Researcher: Put both sequences down first. Which protein is the target, and which binder do we start from?

Modeller: The target is an acyl carrier protein from Helicobacter, a small protein that carries growing fatty acid chains. The binder is a nanobody, numbered sequentially along the chain shown.
Target sequence: MEIVEKLFQEIGREDVTRDMEDLLEDGIIDSVDVIAFLSAAEKYYNKPISADFIEFDSFSNFANIRAMLDRALQGQ
Starting binder sequence: EVQLVESGGGLVQAGGSLGLSCSASGLTSRISVMGWYRQAPGKQREFVARIARNGRTKYADTVKGRFTISRDNAKNTVYLQMNSLKPEDTAVYYCSSLVRYSGQYWGQGTLVTVSS

Folding the sequences together gives this model.
């Protein structure tokens, strides 16, 4: 199971799937979901995730979310 | 938990116009995105248009400039205005909604036939 998919399932959003686009832009997810997602990611990796790696389109789709996680966790 | 009912399908001549509507009932407060897909005989179902609750829209390239999607959030209804219709627009048109926590729901479909 791909990690972004797993993290959405962890926060009760298994309805969010890898083929979806414009997740935040179209209101499929909201700021509460983003906060919950990042908290679940920090728990999974046992590492803090700095908001400095979050860009305006970081939560547009699974590819962008994965790229954000990779940047945030690099060198840790 | 969400039911979708399409209406407005029928027979129309090429170059003509047709309006479709889709009413949602049930747990409609959780609907984030509504849209239209279509399936011609022998082909896979394809995306046509979608509209988010905030009014953002997206269209398939094949319908841009000819089709317009709109929604009435108070009525939980989405509309598809189809102009400059072509025979290749002939298909069963399906309403779709994306429901928070539940996933994607589909209507039964409405047939649009475009004749020469």

Researcher: Where does the binder sit, and how far can I trust what you say about it?

Modeller: It sits on an acidic stretch of the target. D19, E21, D22, E25, D26, D30 and D33 supply negative charge, M20 and I28 offer greasy surface, and R13 is a lone positive charge beside D15. The nanobody reaches this with its three binding loops, CDR1 to CDR3. Structures and verdicts here all come from computation, not from measured binding. Each mutant is compared with the parent sequence, meaning the best design so far.

Researcher: Start in CDR3. Would you tell me whether Y101R is a gain or a loss for binding?

Modeller: Seemingly a loss, by the prediction, so the parent sequence stays. Y101 packs on target R13, and its backbone hydrogen-bonds to D15. R101 keeps both contacts but sets a positive charge near R13, and that repulsion probably costs binding.

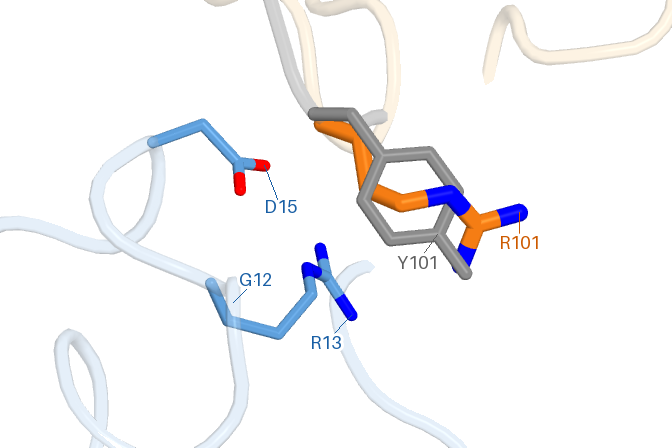
Y101R, with the old side chain in gray, the new one in orange and target residues G12, R13 and D15 in blue. These views use one predicted model apiece and draw its polar contacts as dashes; a bond that most other predictions lack is treated as absent in the text.

Researcher: Tell me if Q104R, also in CDR3, compromises binding.

Modeller: It doesn't; the model expects it to strengthen binding, and R104 joins the parent sequence. Q104 has no lasting contact with the target. R104 only grazes D19, but a positive charge near that acid is a plausible source of the gain.

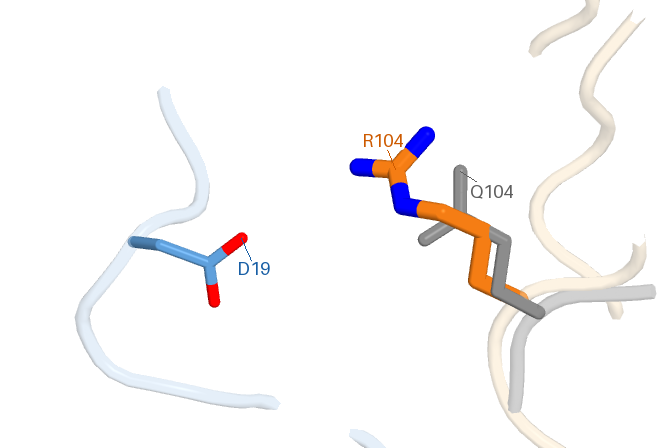
Q104R beside target residue D19.

Researcher: Next a double, S32I+A52T, in CDR1 and CDR2. Rate it as positive, negative or null for affinity.

Modeller: Negative, most likely, and by a large predicted margin; the parent sequence is kept. I32 still packs on target I28, as S32 does, and T52 still packs on D26, as A52 does. The losses are in neighbors: V33 leaves I28, N54 drops its hydrogen bond to the backbone of E25, and R100 loses its salt bridge with D30. Perhaps the bulkier side chains disturb the fit, but the pair can't tell us which swap is to blame.

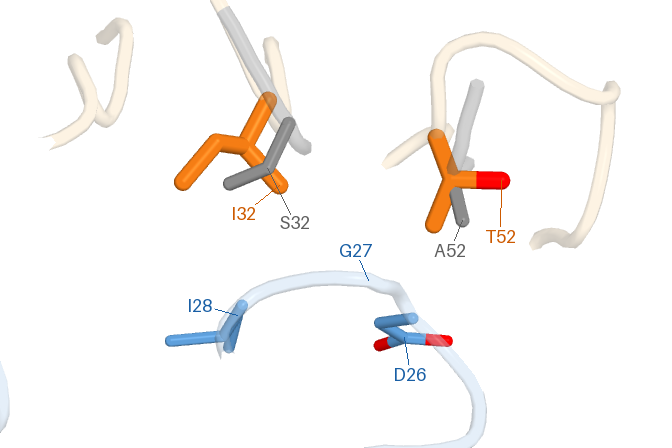
S32I+A52T, with target residues D26, G27 and I28.

Researcher: Another double, R56L+Y101F. Classify it as affinity-enhancing, affinity-reducing or neutral.

Modeller: Affinity-reducing, and strongly so in the prediction; it isn't carried forward. In the parent sequence, R56 in CDR2 packs on target E25 and forms salt bridges with D22 and D26, while Y101 holds R13 and D15. The mutant yields no reliable binding pose, so its new contacts can't be read. L56 has no charge to offer the acids, which may be part of the problem, but the two swaps aren't separated here.

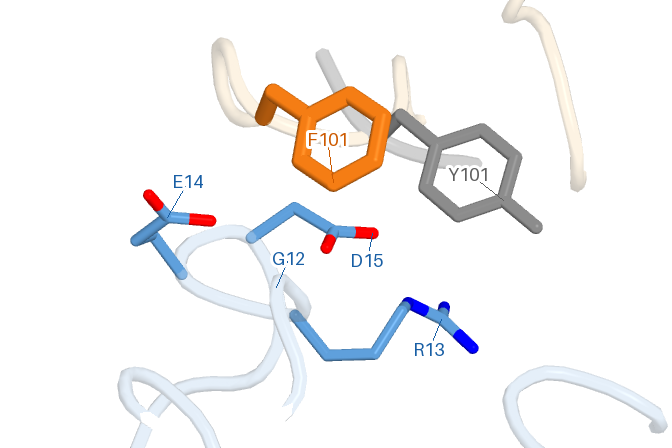
Y101F from the double mutant, with target residues G12, R13, E14 and D15.

Researcher: Before I put G103Y on the order sheet, tell me: does it hurt binding to the target?

Modeller: Yes, predicted binding suffers badly, and the parent sequence stands. G103, in CDR3, makes only slight contact with target D15. With Y103 the model can't settle on a pose. A large side chain in place of none may simply not fit there.

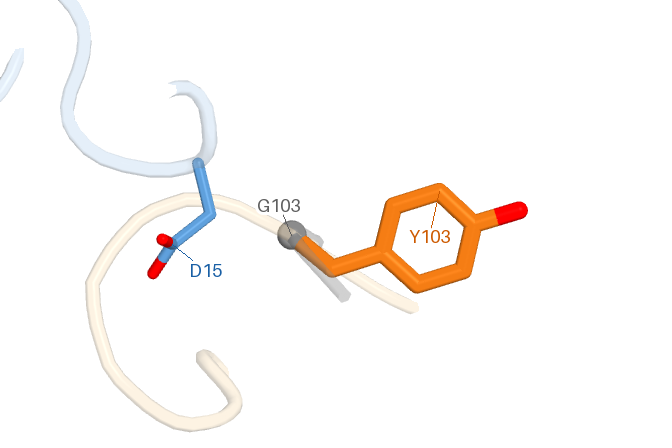
G103Y laid onto the earlier design's pose, near target residue D15.

Researcher: In what direction, if any, would Y101I move binding?

Modeller: Downward, and a long way, according to the prediction; Y101 stays. The parent's tyrosine packs on target R13 while its backbone bonds to D15. I101 leaves no dependable pose in which to look for either contact. Isoleucine is greasy but lacks the aromatic ring, which probably matters beside an arginine.

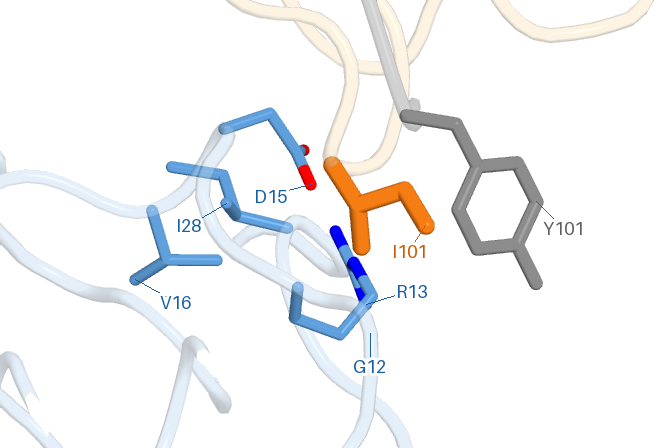
Y101I laid onto the earlier design's pose, with target residues G12, R13, D15, V16 and I28.

Researcher: Back to CDR2. Is R56H a gain or a loss, in your view?

Modeller: Seemingly a loss in the model, so R56 is retained. R56 bridges to D22 and D26 and packs on E25. H56 keeps only D26, through a hydrogen bond and packing. Histidine is mostly uncharged at neutral pH, so it likely answers this acidic patch less well than arginine.

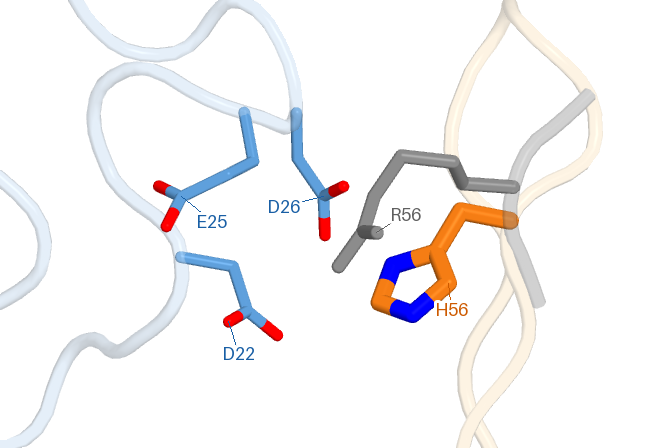
R56H, with target residues D22, E25 and D26.

Researcher: Tell me if the double V99N+Y101H, both in CDR3, compromises binding.

Modeller: Yes, binding is compromised, and heavily, if the prediction holds; the parent sequence is unchanged. Yet the contacts look the same. Residue 99 touches D15 only lightly before and after, and H101 still packs on R13 with its backbone bonded to D15. The contacts don't explain the drop, nor do they say which swap causes it.

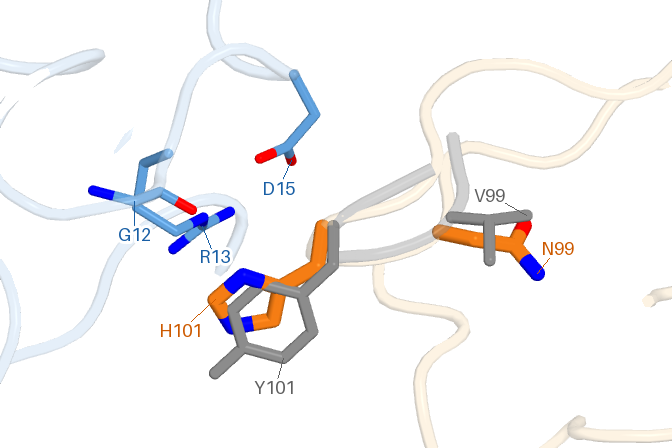
V99N+Y101H, with target residues G12, R13 and D15.

Researcher: Rate R104N as positive, negative or null for affinity.

Modeller: Negative, most likely, on the computed ranking, so R104 stays. The arginine's light touch on target D19 disappears, and N104 finds no stable partner. Asparagine is polar but uncharged, which again suggests that positive charge is what helps near D19.

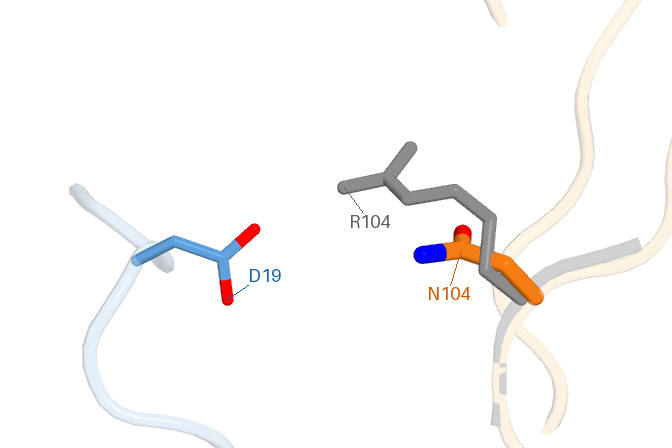
R104N beside target residue D19.

Researcher: Now L98I in CDR3. Affinity-enhancing, affinity-reducing or neutral?

Modeller: Affinity-enhancing, as predicted, and I98 enters the parent sequence. Both L98 and I98 pack on target M20 and I28, so the visible changes lie elsewhere. R104 now forms a full salt bridge with D19 and R56 also packs on D22, while N54 loses its hydrogen bond to the backbone of E25. The new charge pairing may outweigh that lost bond.

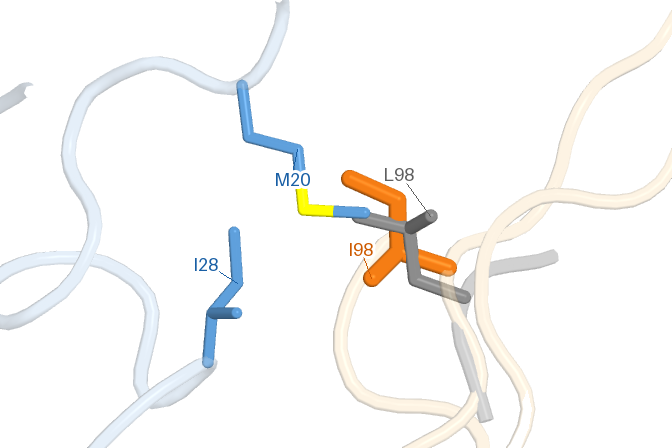
L98I, with target residues M20 and I28.

Researcher: Before I order I98K, does it hurt binding to the target?

Modeller: Yes, the model has binding suffering severely, and I98 is kept. K98 still packs on target I28 but gives up M20. A charged lysine is probably a poor match for a greasy spot, even with acids in the neighborhood.

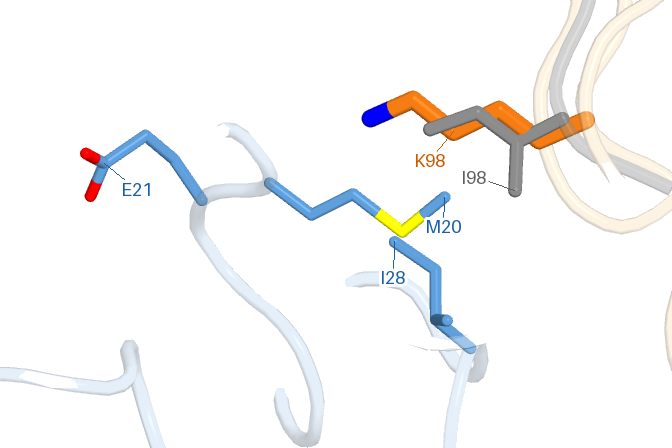
I98K, with target residues M20, E21 and I28.

Researcher: In what direction, if any, would R100P in CDR3 move binding?

Modeller: Downward, by the prediction, so R100 remains. R100 forms salt bridges with D30 and D33, though it also sits close to the like charge of R13. P100 packs on I28 instead, and S32 loses its own packing there. Giving up the charge pairing with two acids likely costs more than is gained by easing the repulsion from R13.

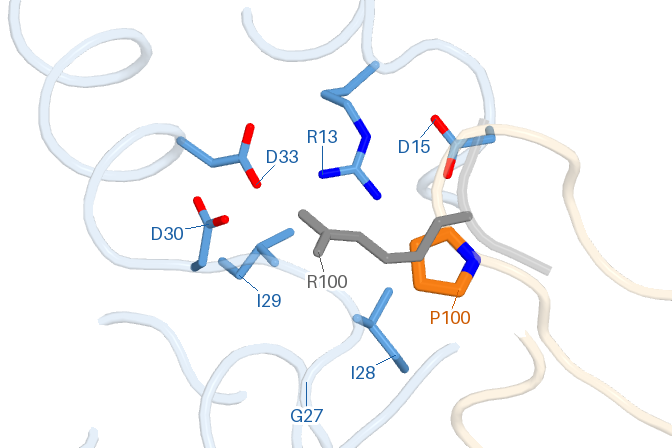
R100P, with target residues R13, D15, G27, I28, I29, D30 and D33.

Researcher: And V33A in CDR1: a gain or a loss?

Modeller: Seemingly a loss, and a large one in the prediction; V33 stays in the parent sequence. V33 packs on target D26 and I28, whereas A33 has no lasting contact with either. The smaller side chain probably falls short of the surface that valine covers.

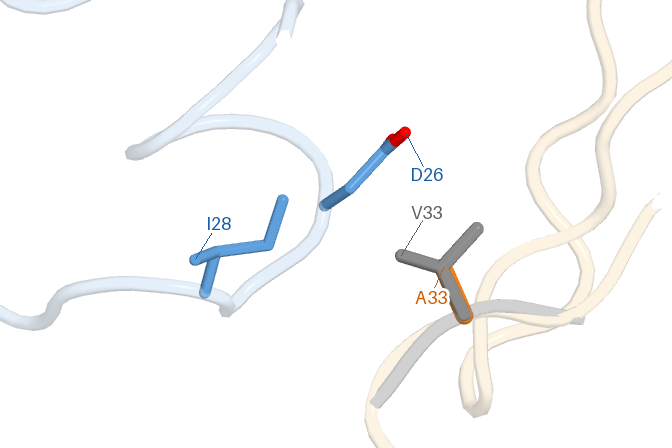
V33A, with target residues D26 and I28.

Researcher: Tell me if S32A+T57I, in CDR1 and CDR2, compromises binding.

Modeller: It doesn't; the model has it strengthening binding, and both swaps go into the parent sequence. A32 packs on target I28 just as S32 does, and residue 57 has no steady contact before or after. Elsewhere, N54 regains its hydrogen bond to the backbone of E25, while R56 stops packing on D22 but keeps its salt bridge there. The returning bond may help, but the credit can't be divided between the swaps.

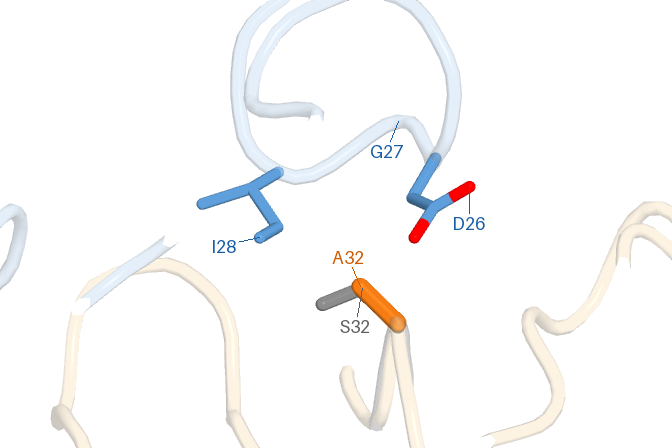
S32A from the double mutant, with target residues D26, G27 and I28.

Researcher: Y101I again, now on this newer parent sequence. Positive, negative or null?

Modeller: Negative, most likely, and once more by a wide predicted margin; Y101 is kept. This time there is a pose to read, but it has shifted. I101 only skims R13, the backbone bond to D15 is gone, and V33 no longer packs on D26. As before, losing the aromatic ring beside R13 is the likeliest reason.

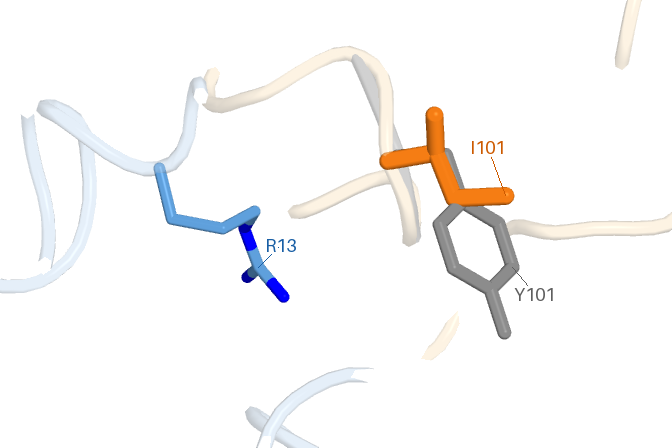
Y101I, with the old binder laid onto the new pose, near target residue R13.

Researcher: Classify R100F as affinity-enhancing, affinity-reducing or neutral.

Modeller: Affinity-reducing, and steeply, in the model's estimate, so R100 holds its place. In the parent sequence it bridges to D30 and D33 and its side chain hydrogen-bonds to the backbone of I28, despite R13 nearby. F100 gives no trustworthy pose. Like proline, phenylalanine can't pair with those acids, which probably counts against it.

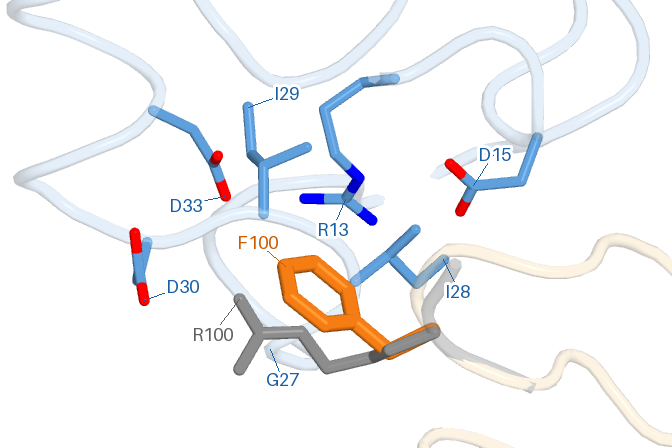
R100F laid onto the earlier design's pose, with target residues R13, D15, G27, I28, I29, D30 and D33.

Researcher: Before I order I98L, does it hurt binding?

Modeller: Yes, binding suffers in the prediction, and I98 stays. L98 packs on the same target residues, M20 and I28, so the listed contacts don't explain the loss. It does agree with the earlier comparison, where isoleucine also ranked above leucine.

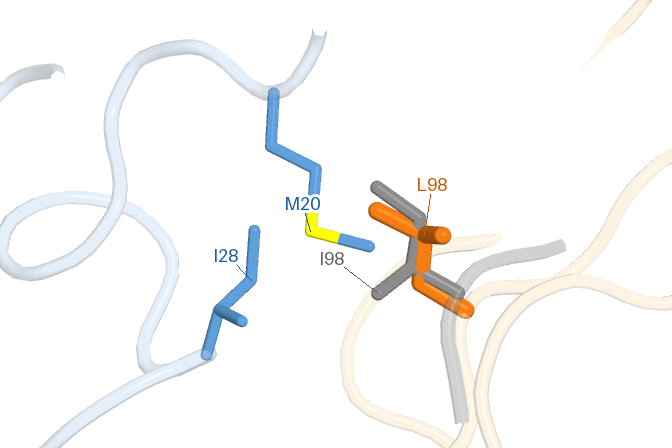
I98L, with target residues M20 and I28.

Researcher: In what direction would R56Y move binding?

Modeller: Downward, as modelled, so the parent sequence keeps R56. Y56 packs on D22, E25 and D26 and hydrogen-bonds to D22, and binder residue K58 picks up a salt bridge with D22. Even so, the arginine's own salt bridges with D22 and D26 are gone, and lost charge pairing is the probable cost.

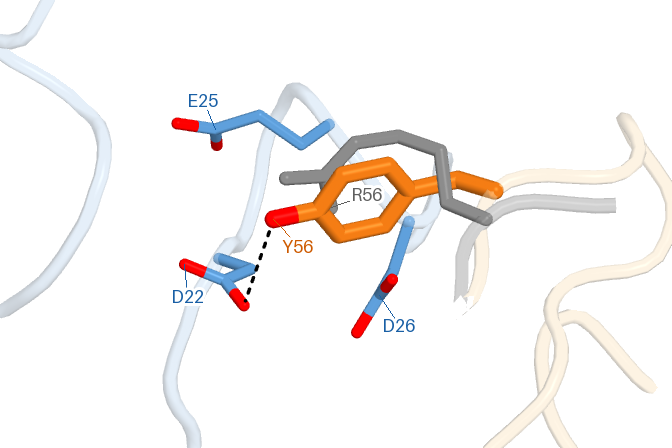
R56Y, with target residues D22, E25 and D26.

Researcher: Which design stands at the end?

Modeller: The parent sequence carrying S32A, T57I, L98I and Q104R. It is predicted to bind far better than the starting design, though whether it really binds is unknown.
Final binder sequence: EVQLVESGGGLVQAGGSLGLSCSASGLTSRIAVMGWYRQAPGKQREFVARIARNGRIKYADTVKGRFTISRDNAKNTVYLQMNSLKPEDTAVYYCSSIVRYSGRYWGQGTLVTVSS

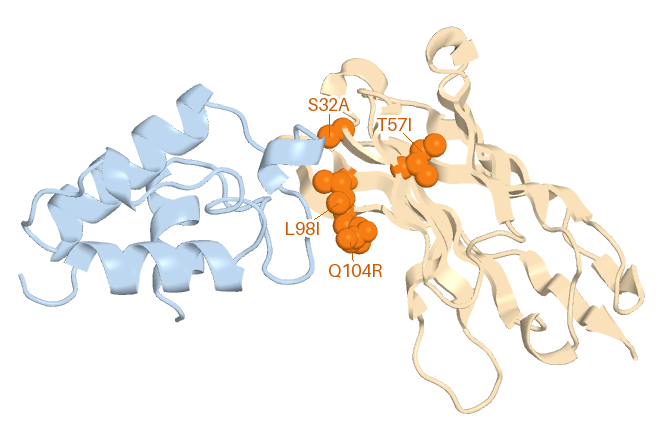
The whole final complex, target in pale blue and binder in pale orange, with the side chains that differ from the start as orange spheres.

Researcher: So what does this target want from a binder?

Modeller: The predictions favor positive charge facing its acids. R56 reaches D22 and D26, and histidine and tyrosine both rank lower there. R100 reaches D30 and D33, and neither proline nor phenylalanine replaces it. R104 suits D19 better than glutamine or asparagine does. R50 also bridges to D22 and D26, but it was never varied, so its importance is only inferred.

Between those charges, the surface around M20 and I28 favors a greasy side chain of the right shape. At 98, isoleucine ranks above leucine, and lysine is far worse. At 33, valine is favored strongly over alanine.

Position 101 favors tyrosine, next to R13 and D15. Isoleucine fails there twice and arginine also loses; phenylalanine and histidine were tried only alongside other swaps, so their own effects stay open. N54 is worth keeping for its bond to the backbone of E25, though it too was never tested directly.

Avoid adding positive charge beside R13 at 101, removing it opposite the acids, or placing a bulky tyrosine at 103. Treat 32, 52 and 57 with more caution: alanine at 32 and isoleucine at 57 did well together, isoleucine at 32 and threonine at 52 did badly together, and no single swap there has been isolated.